Client: There is a cysteine in the site I want to cover, on the ribosomal processing cysteine protease Prp from Bacillales.

The target sequence is: MIAVEILYDGSNIKGFTVEGHAEYAQYGEDIVCSSVSILTIGTINSIIRMCKKEIKIEQDDGYIQVLLPKSIMKKDEAIILLTSMIYNLKDLEQNYPNNIQVLTK

My starting minibinder, 77 residues long, is: MSAKQRLNSLEVLLSLWEFFVPGGSREAMKALYREVKAAIESSDSDEEAVRAAADLIRRFSEEHGDPVAEDLLDLFE

Predicted starting complex, target first:
């Protein structure tokens, strides 16, 4: 199971965590792992290209945290991209409720 | 973006890919980051640093044939 937690600073999205790497996934876990990877990486890549500011990342075994600086989290580009990412992750959770959990406020 | 900001962006994207990929590819990505970091730190200017980094990323792309490498190369156009 992959868990995605959305992190907030007040009402602003400041980042997210991903936990529970599916290293030997067989069924829906392969699809879910691939989908989460593209949604998160694609979103962060777009934020980097549009905002051109430093992002903080922390990684451990089976855990990664991505944090936006305050200057980015208030930009319309970042808000729209992260909101879109969350909508797509929620749709994925609805289709694969045993393979992904998305935690929002 | 300065060469240091581009290095931060490379670290972020590689760390995300490392989280999702098999262990063999993970080591290659860590090696790429170290090589690019060293090239940037040893360069006399941002222009030289960016060019050296782009060359390293291009070699990585040729060896691995991974579409991710194109996104990494765009960091150092």

Consultant: That is the target's Cys33, in a helix beside a largely hydrophobic surface. The binder's first helix lies along that surface, while its fourth reaches the target's Asn45 and Arg49. All structures and binding effects here are computed predictions, with no experimental measurement behind them. Each trial is compared with the working design, the best so far.

Client: What does Phe20Met do, in the binder's first helix?

Consultant: Its predicted effect is negative. Methionine touches the target's Val18, Val36 and Ser37 just as phenylalanine does, so those contacts leave the decline unexplained. Elsewhere, hydrogen bonds to the target's Asn45 and Ile55 backbone disappear, though one to Glu54 forms.

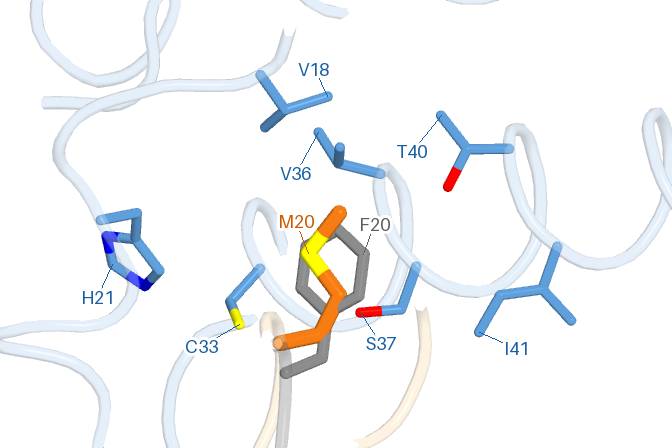
Phe20Met near target Val18, Val36 and Ser37, with the old side chain gray, the new one orange and target residues blue. Dashes in these pictures mark polar contacts in a single prediction; the discussion ignores those that don't recur across predictions.

Client: And Ser9Met with Leu13Phe, on the same helix?

Consultant: The pair has a negative predicted effect. Met9 adds the target's Asn45 and Arg49 to serine's Ile48 contact, while Phe13 leaves Asn45 and Ile48 for Ile41. The binder shifts, perhaps to accommodate the extra bulk.

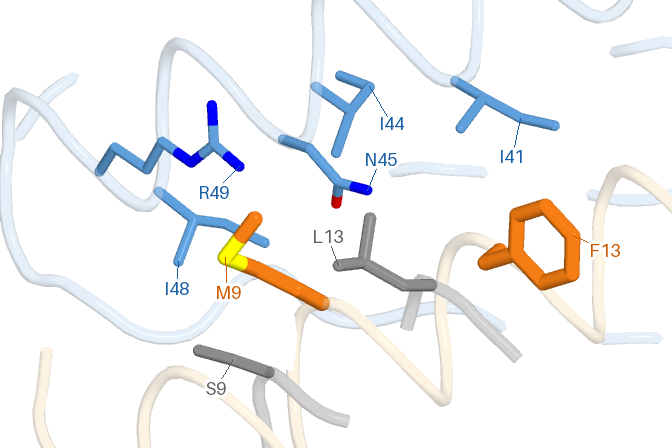
Ser9Met and Leu13Phe with target Ile41, Asn45, Ile48 and Arg49.

Client: What about Ser9Thr, Leu16Ile and Phe19Asp together?

Consultant: The predicted effect is strongly negative, and the binder can no longer be placed reliably. Phe19 normally rests against the target's Val18, Gly62, Tyr63 and Ile64. Burying a charge there would plausibly be costly, although this trial cannot separate the replacements.

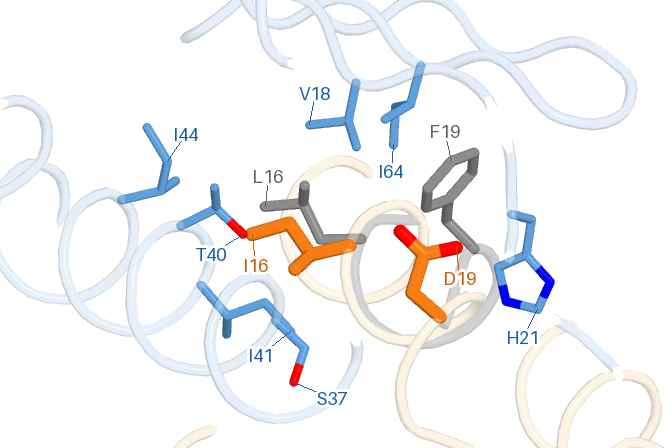
Phe19Asp and Leu16Ile, laid onto the earlier pose, near target Val18, Ile41 and Ile64.

Client: How does Val12Ser fare?

Consultant: It comes out negative in the prediction. Valine lies against the target's Ile55 and Ile57; serine keeps Ile57 and hydrogen-bonds to the Ile55 backbone. The binder's Asn8 loses its own bond to that backbone, so the gain may be merely an exchange.

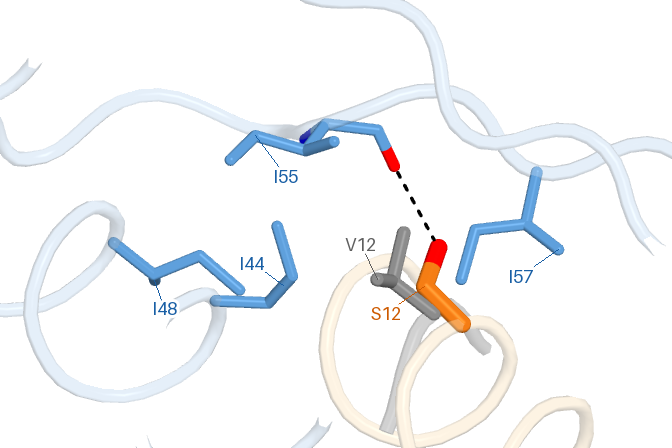
Val12Ser beside target Ile55 and Ile57.

Client: Suppose I combine Gln5Tyr, Leu13Phe and Leu75Met?

Consultant: Expect a negative effect. Tyr5 extends beyond the target's Glu54 to Ile48, Lys52 and Lys53, bonding to the Lys52 backbone. Met75, in the fourth helix, makes no lasting contact. Phe13 again moves to the target's Ile41 as the binder shifts, making it a suspect, though it is never tested alone.

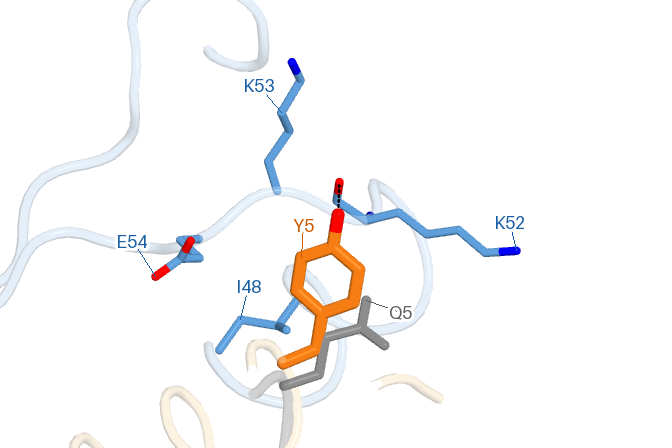
Gln5Tyr near target Ile48, Lys52 and Glu54, with the old binder laid onto the new pose.

Client: What happens with Asn8Asp, early in the first helix?

Consultant: The predicted effect is negative. Asparagine touches the target's Glu54 and hydrogen-bonds to the Ile55 backbone. Aspartate loses that bond and sets a negative charge beside Glu54, probably causing repulsion.

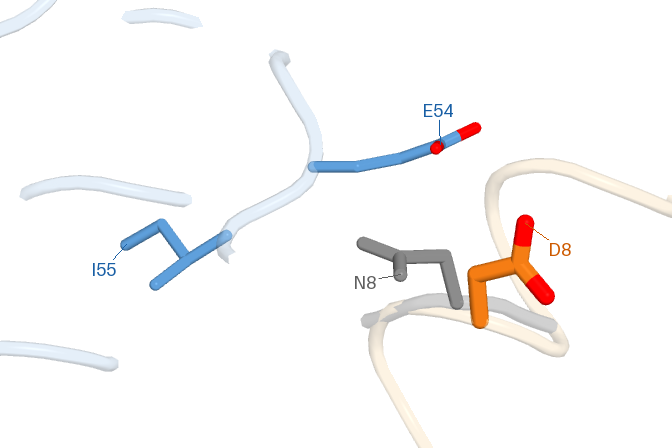
Asn8Asp beside target Glu54 and Ile55.

Client: And Asn8Leu?

Consultant: Also negative, by the prediction. Leucine only grazes the target's Glu54 and forms no hydrogen bond. Since it is uncharged, both results together suggest that asparagine's ability to donate a hydrogen bond matters.

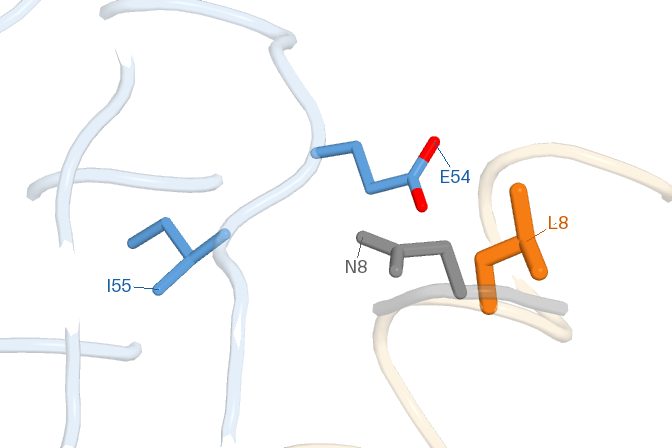
Asn8Leu beside target Glu54 and Ile55.

Client: What about Val68Asn with Asp71Glu, in the fourth helix?

Consultant: Here the predicted effect is positive, and this becomes the working design. Val68 makes no steady contact, whereas Asn68 hydrogen-bonds to the target's Ser37 and touches Ile41. Glu71 keeps aspartate's bond to Asn45, adds one involving the backbone and reaches Ile41. Both seem to suit the target helix's polar groups, but neither can be credited separately.

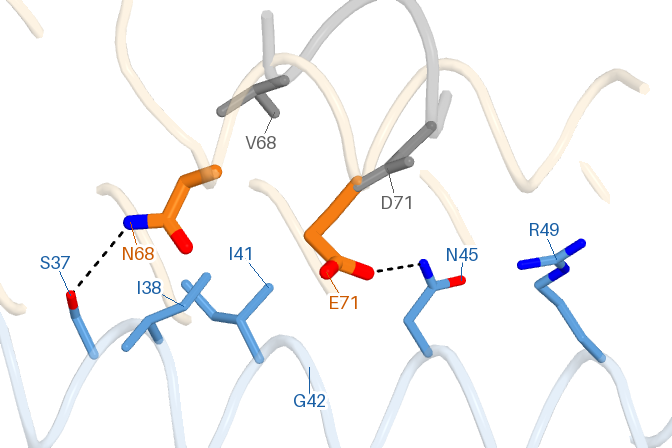
Asp71Glu and Val68Asn with target Ser37, Ile41 and Asn45.

Client: Does Ser15Ala, in the first helix, change anything?

Consultant: The predicted effect is neutral, so serine stays. Alanine keeps the contact with the target's Ile57 and gives up a hydrogen bond to Gln59, which apparently contributes little.

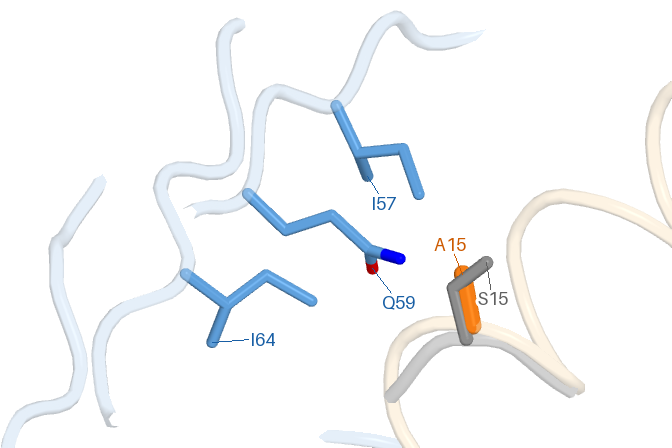
Ser15Ala near target Ile57 and Gln59.

Client: And its neighbor, with Leu16Ile alone?

Consultant: Neutral as predicted, and not kept. Both isomers meet the target's Ile41, Ile44, Ile64 and Val66, so this hydrophobic patch seems to accept either shape.

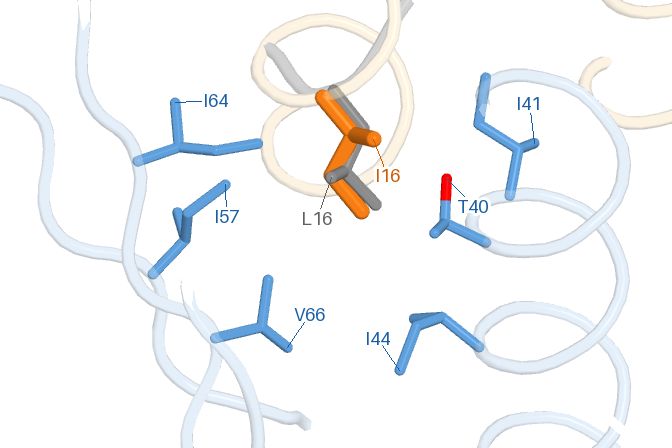
Leu16Ile among target Ile41, Ile44, Ile64 and Val66.

Client: What does Phe20Leu do?

Consultant: Predicted binding is about unchanged, and phenylalanine remains. Leucine loses the target's Val18 but holds Val36 and Ser37, suggesting that an aromatic ring is not essential here.

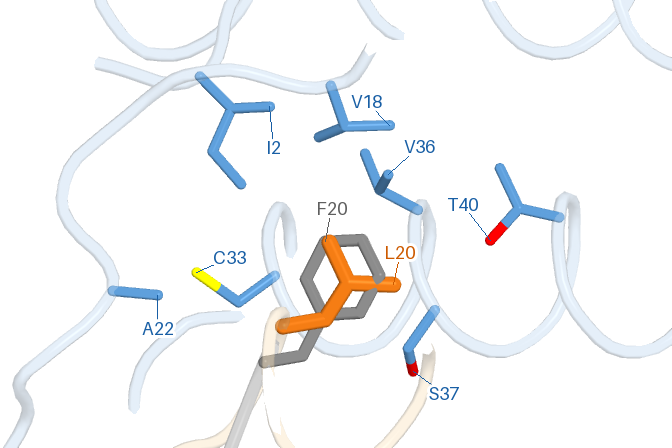
Phe20Leu near target Val18, Val36 and Ser37.

Client: How about Leu16Tyr, Phe19Val and Val50Ala?

Consultant: They have a large negative predicted effect, leaving no trustworthy binding arrangement. Tyrosine may crowd the target's isoleucines around Leu16, and valine may underfill Phe19's place against Val18, Tyr63 and Ile64. Val50, in the third helix, has no steady target contact to lose. The blame cannot be divided.

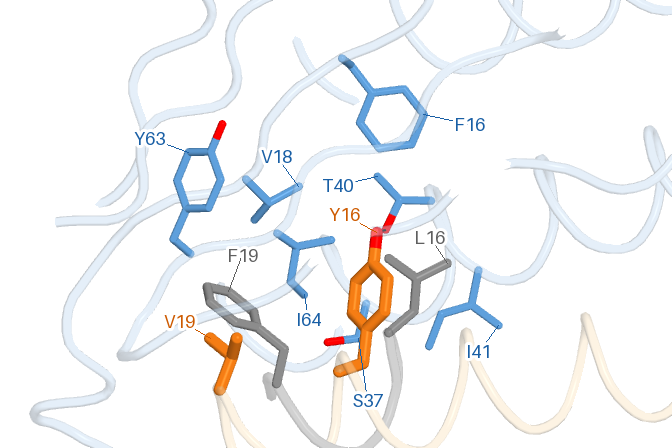
Phe19Val and Leu16Tyr near target Val18, Ile41, Tyr63 and Ile64.

Client: What if I reverse a fourth-helix charge with Asp74Lys?

Consultant: The predicted effect is positive, so Lys74 joins the working design. Aspartate forms a salt bridge with the target's Arg49; lysine gives that up, still lies against Arg49 and gains a hydrogen bond involving the backbone. With like charges now adjacent, the contacts do not readily explain the gain.

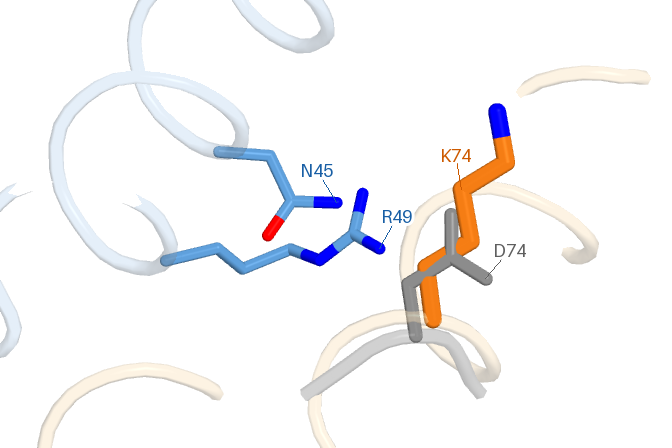
Asp74Lys near target Asn45 and Arg49.

Client: What comes of Val12Ser, Ser15Lys and Met29Ile together?

Consultant: A positive predicted effect, and all three are carried forward. Ser15 by now only brushes the target, whereas the longer Lys15 lies along its Ile57 and Gln59 and bonds to the Ile57 backbone. Ser12 keeps valine's Ile57 contact, and position 29, in the second helix, stays off the interface. Lys15 is the likeliest contributor, since Val12Ser alone was unfavorable earlier, but that is an inference.

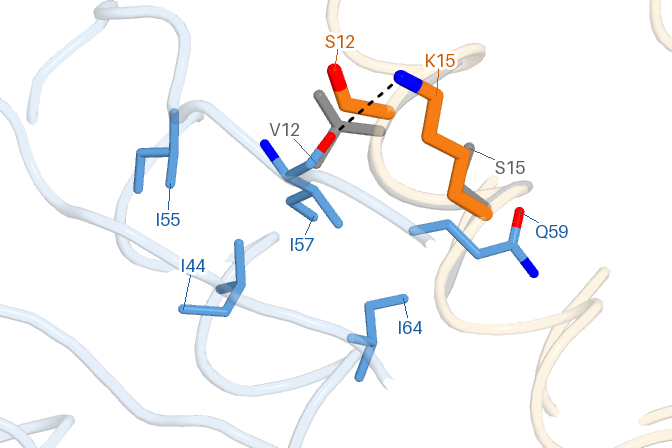
Ser15Lys and Val12Ser near target Ile55, Ile57 and Gln59.

Client: How does Leu16Ile fare in this background?

Consultant: The prediction is again neutral, and leucine stays. Isoleucine keeps the target's Ile41 and trades Thr40 and Ile64 for Ile57, apparently an even exchange.

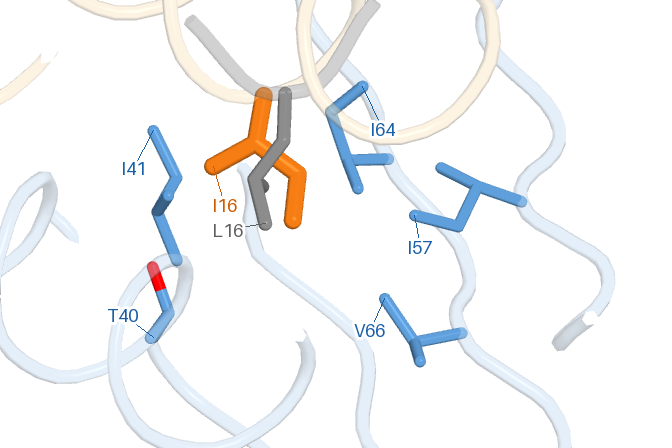
Leu16Ile among target Thr40, Ile41, Ile57 and Ile64.

Client: And Leu16Ile with Phe20Met and Ser25Arg?

Consultant: Their combined predicted effect is neutral, so none is adopted. Ile16 makes the same trade, and Arg25, in the second helix, forms no steady contact. Met20 loses the target's Val18 but retains Ile2, Cys33, Val36 and Ser37. Methionine's earlier cost may therefore depend on its surroundings.

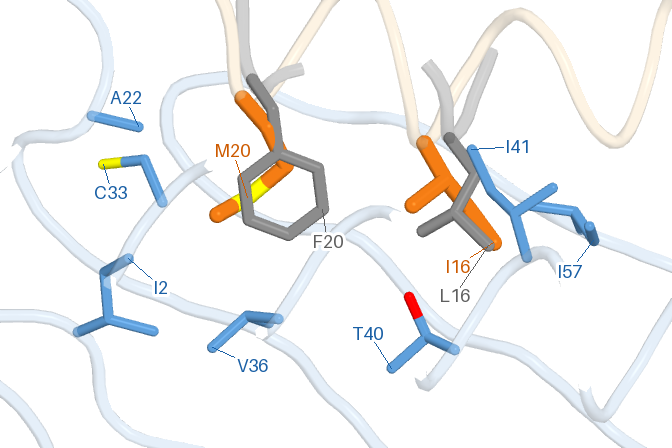
Phe20Met and Leu16Ile near target Ile2, Cys33, Val36 and Ile41.

Client: What about Gln5Asn, Ser9Arg and Glu71Gln?

Consultant: The predicted effect is sharply negative, with no dependable placement of the binder. Arginine may be too large where Ser9 meets the target's Ile48, and glutamine could disturb Glu71's bonds to Asn45. Gln5 only skims the target's Glu54, but no replacement can be singled out.

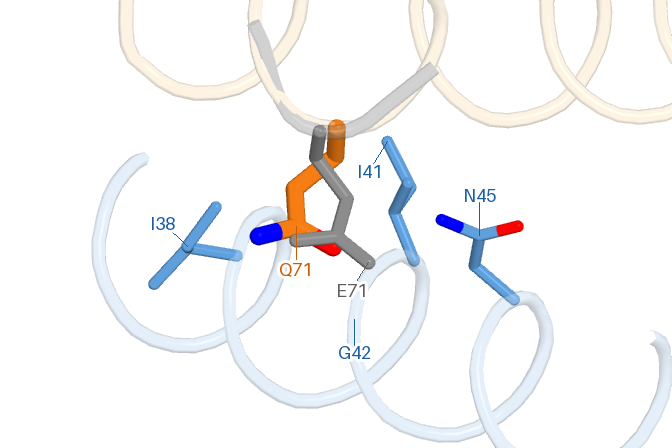
Glu71Gln near target Gly42 and Asn45.

Client: And Arg26Asn, in the second helix?

Consultant: The predicted effect is neutral, and arginine stays. Asparagine loses the salt bridge to the target's Glu23, a loop residue; such peripheral pairs may contribute little because water competes for the charges.

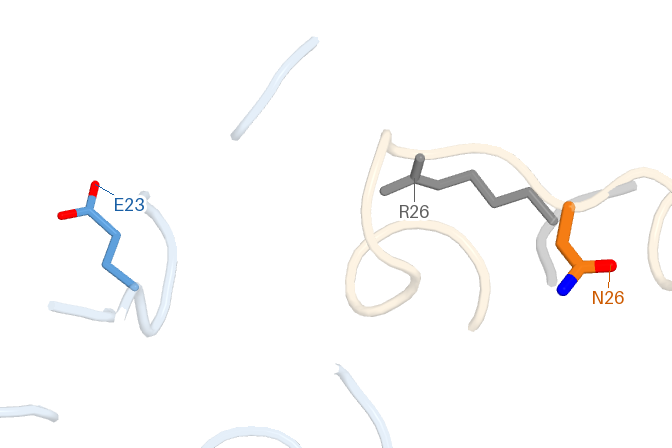
Arg26Asn near target Glu23.

Client: Which design is best overall?

Consultant: The one carrying Val12Ser, Ser15Lys, Met29Ile, Val68Asn, Asp71Glu and Asp74Lys. It is predicted to be far better than the start, with a confidently modelled interface.

Its sequence is: MSAKQRLNSLESLLKLWEFFVPGGSREAIKALYREVKAAIESSDSDEEAVRAAADLIRRFSEEHGDPNAEELLKLFE

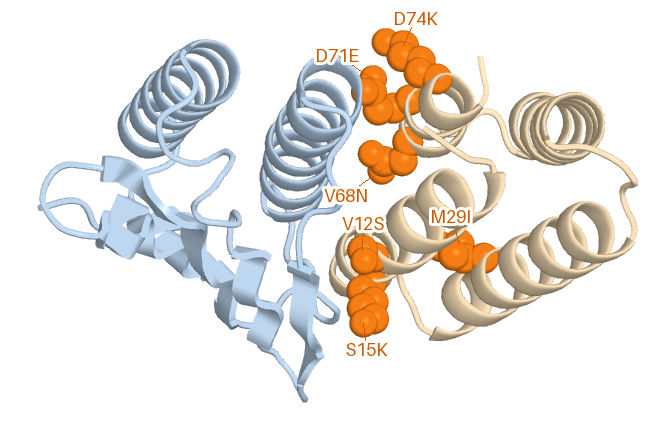
The final complex, with the target pale blue, the binder pale orange and side chains that differ from the start as orange spheres.

Client: So what does this target want from a binder?

Consultant: The predictions favor a hydrophobic first-helix face: leucine or isoleucine at 16 and Trp17 against the target's Ile41, Phe19 against its Val18, Tyr63 and Ile64, and phenylalanine or leucine at 20 near its Val36.

Around that core, they favor polar partners: Asn8 for the target's Glu54, Lys15 for its Ile57 backbone, Asn68 for its Ser37 and Glu71 for its Asn45, the last three supported only in combinations. Lysine is preferred to aspartate at 74, and the salt bridge from 26 seems dispensable.

They disfavor aspartate or leucine at 8. More tentatively, because these changes came in groups, they argue against bulky residues at 9, aromatics at 13 or 16, and small or charged replacements for Phe19.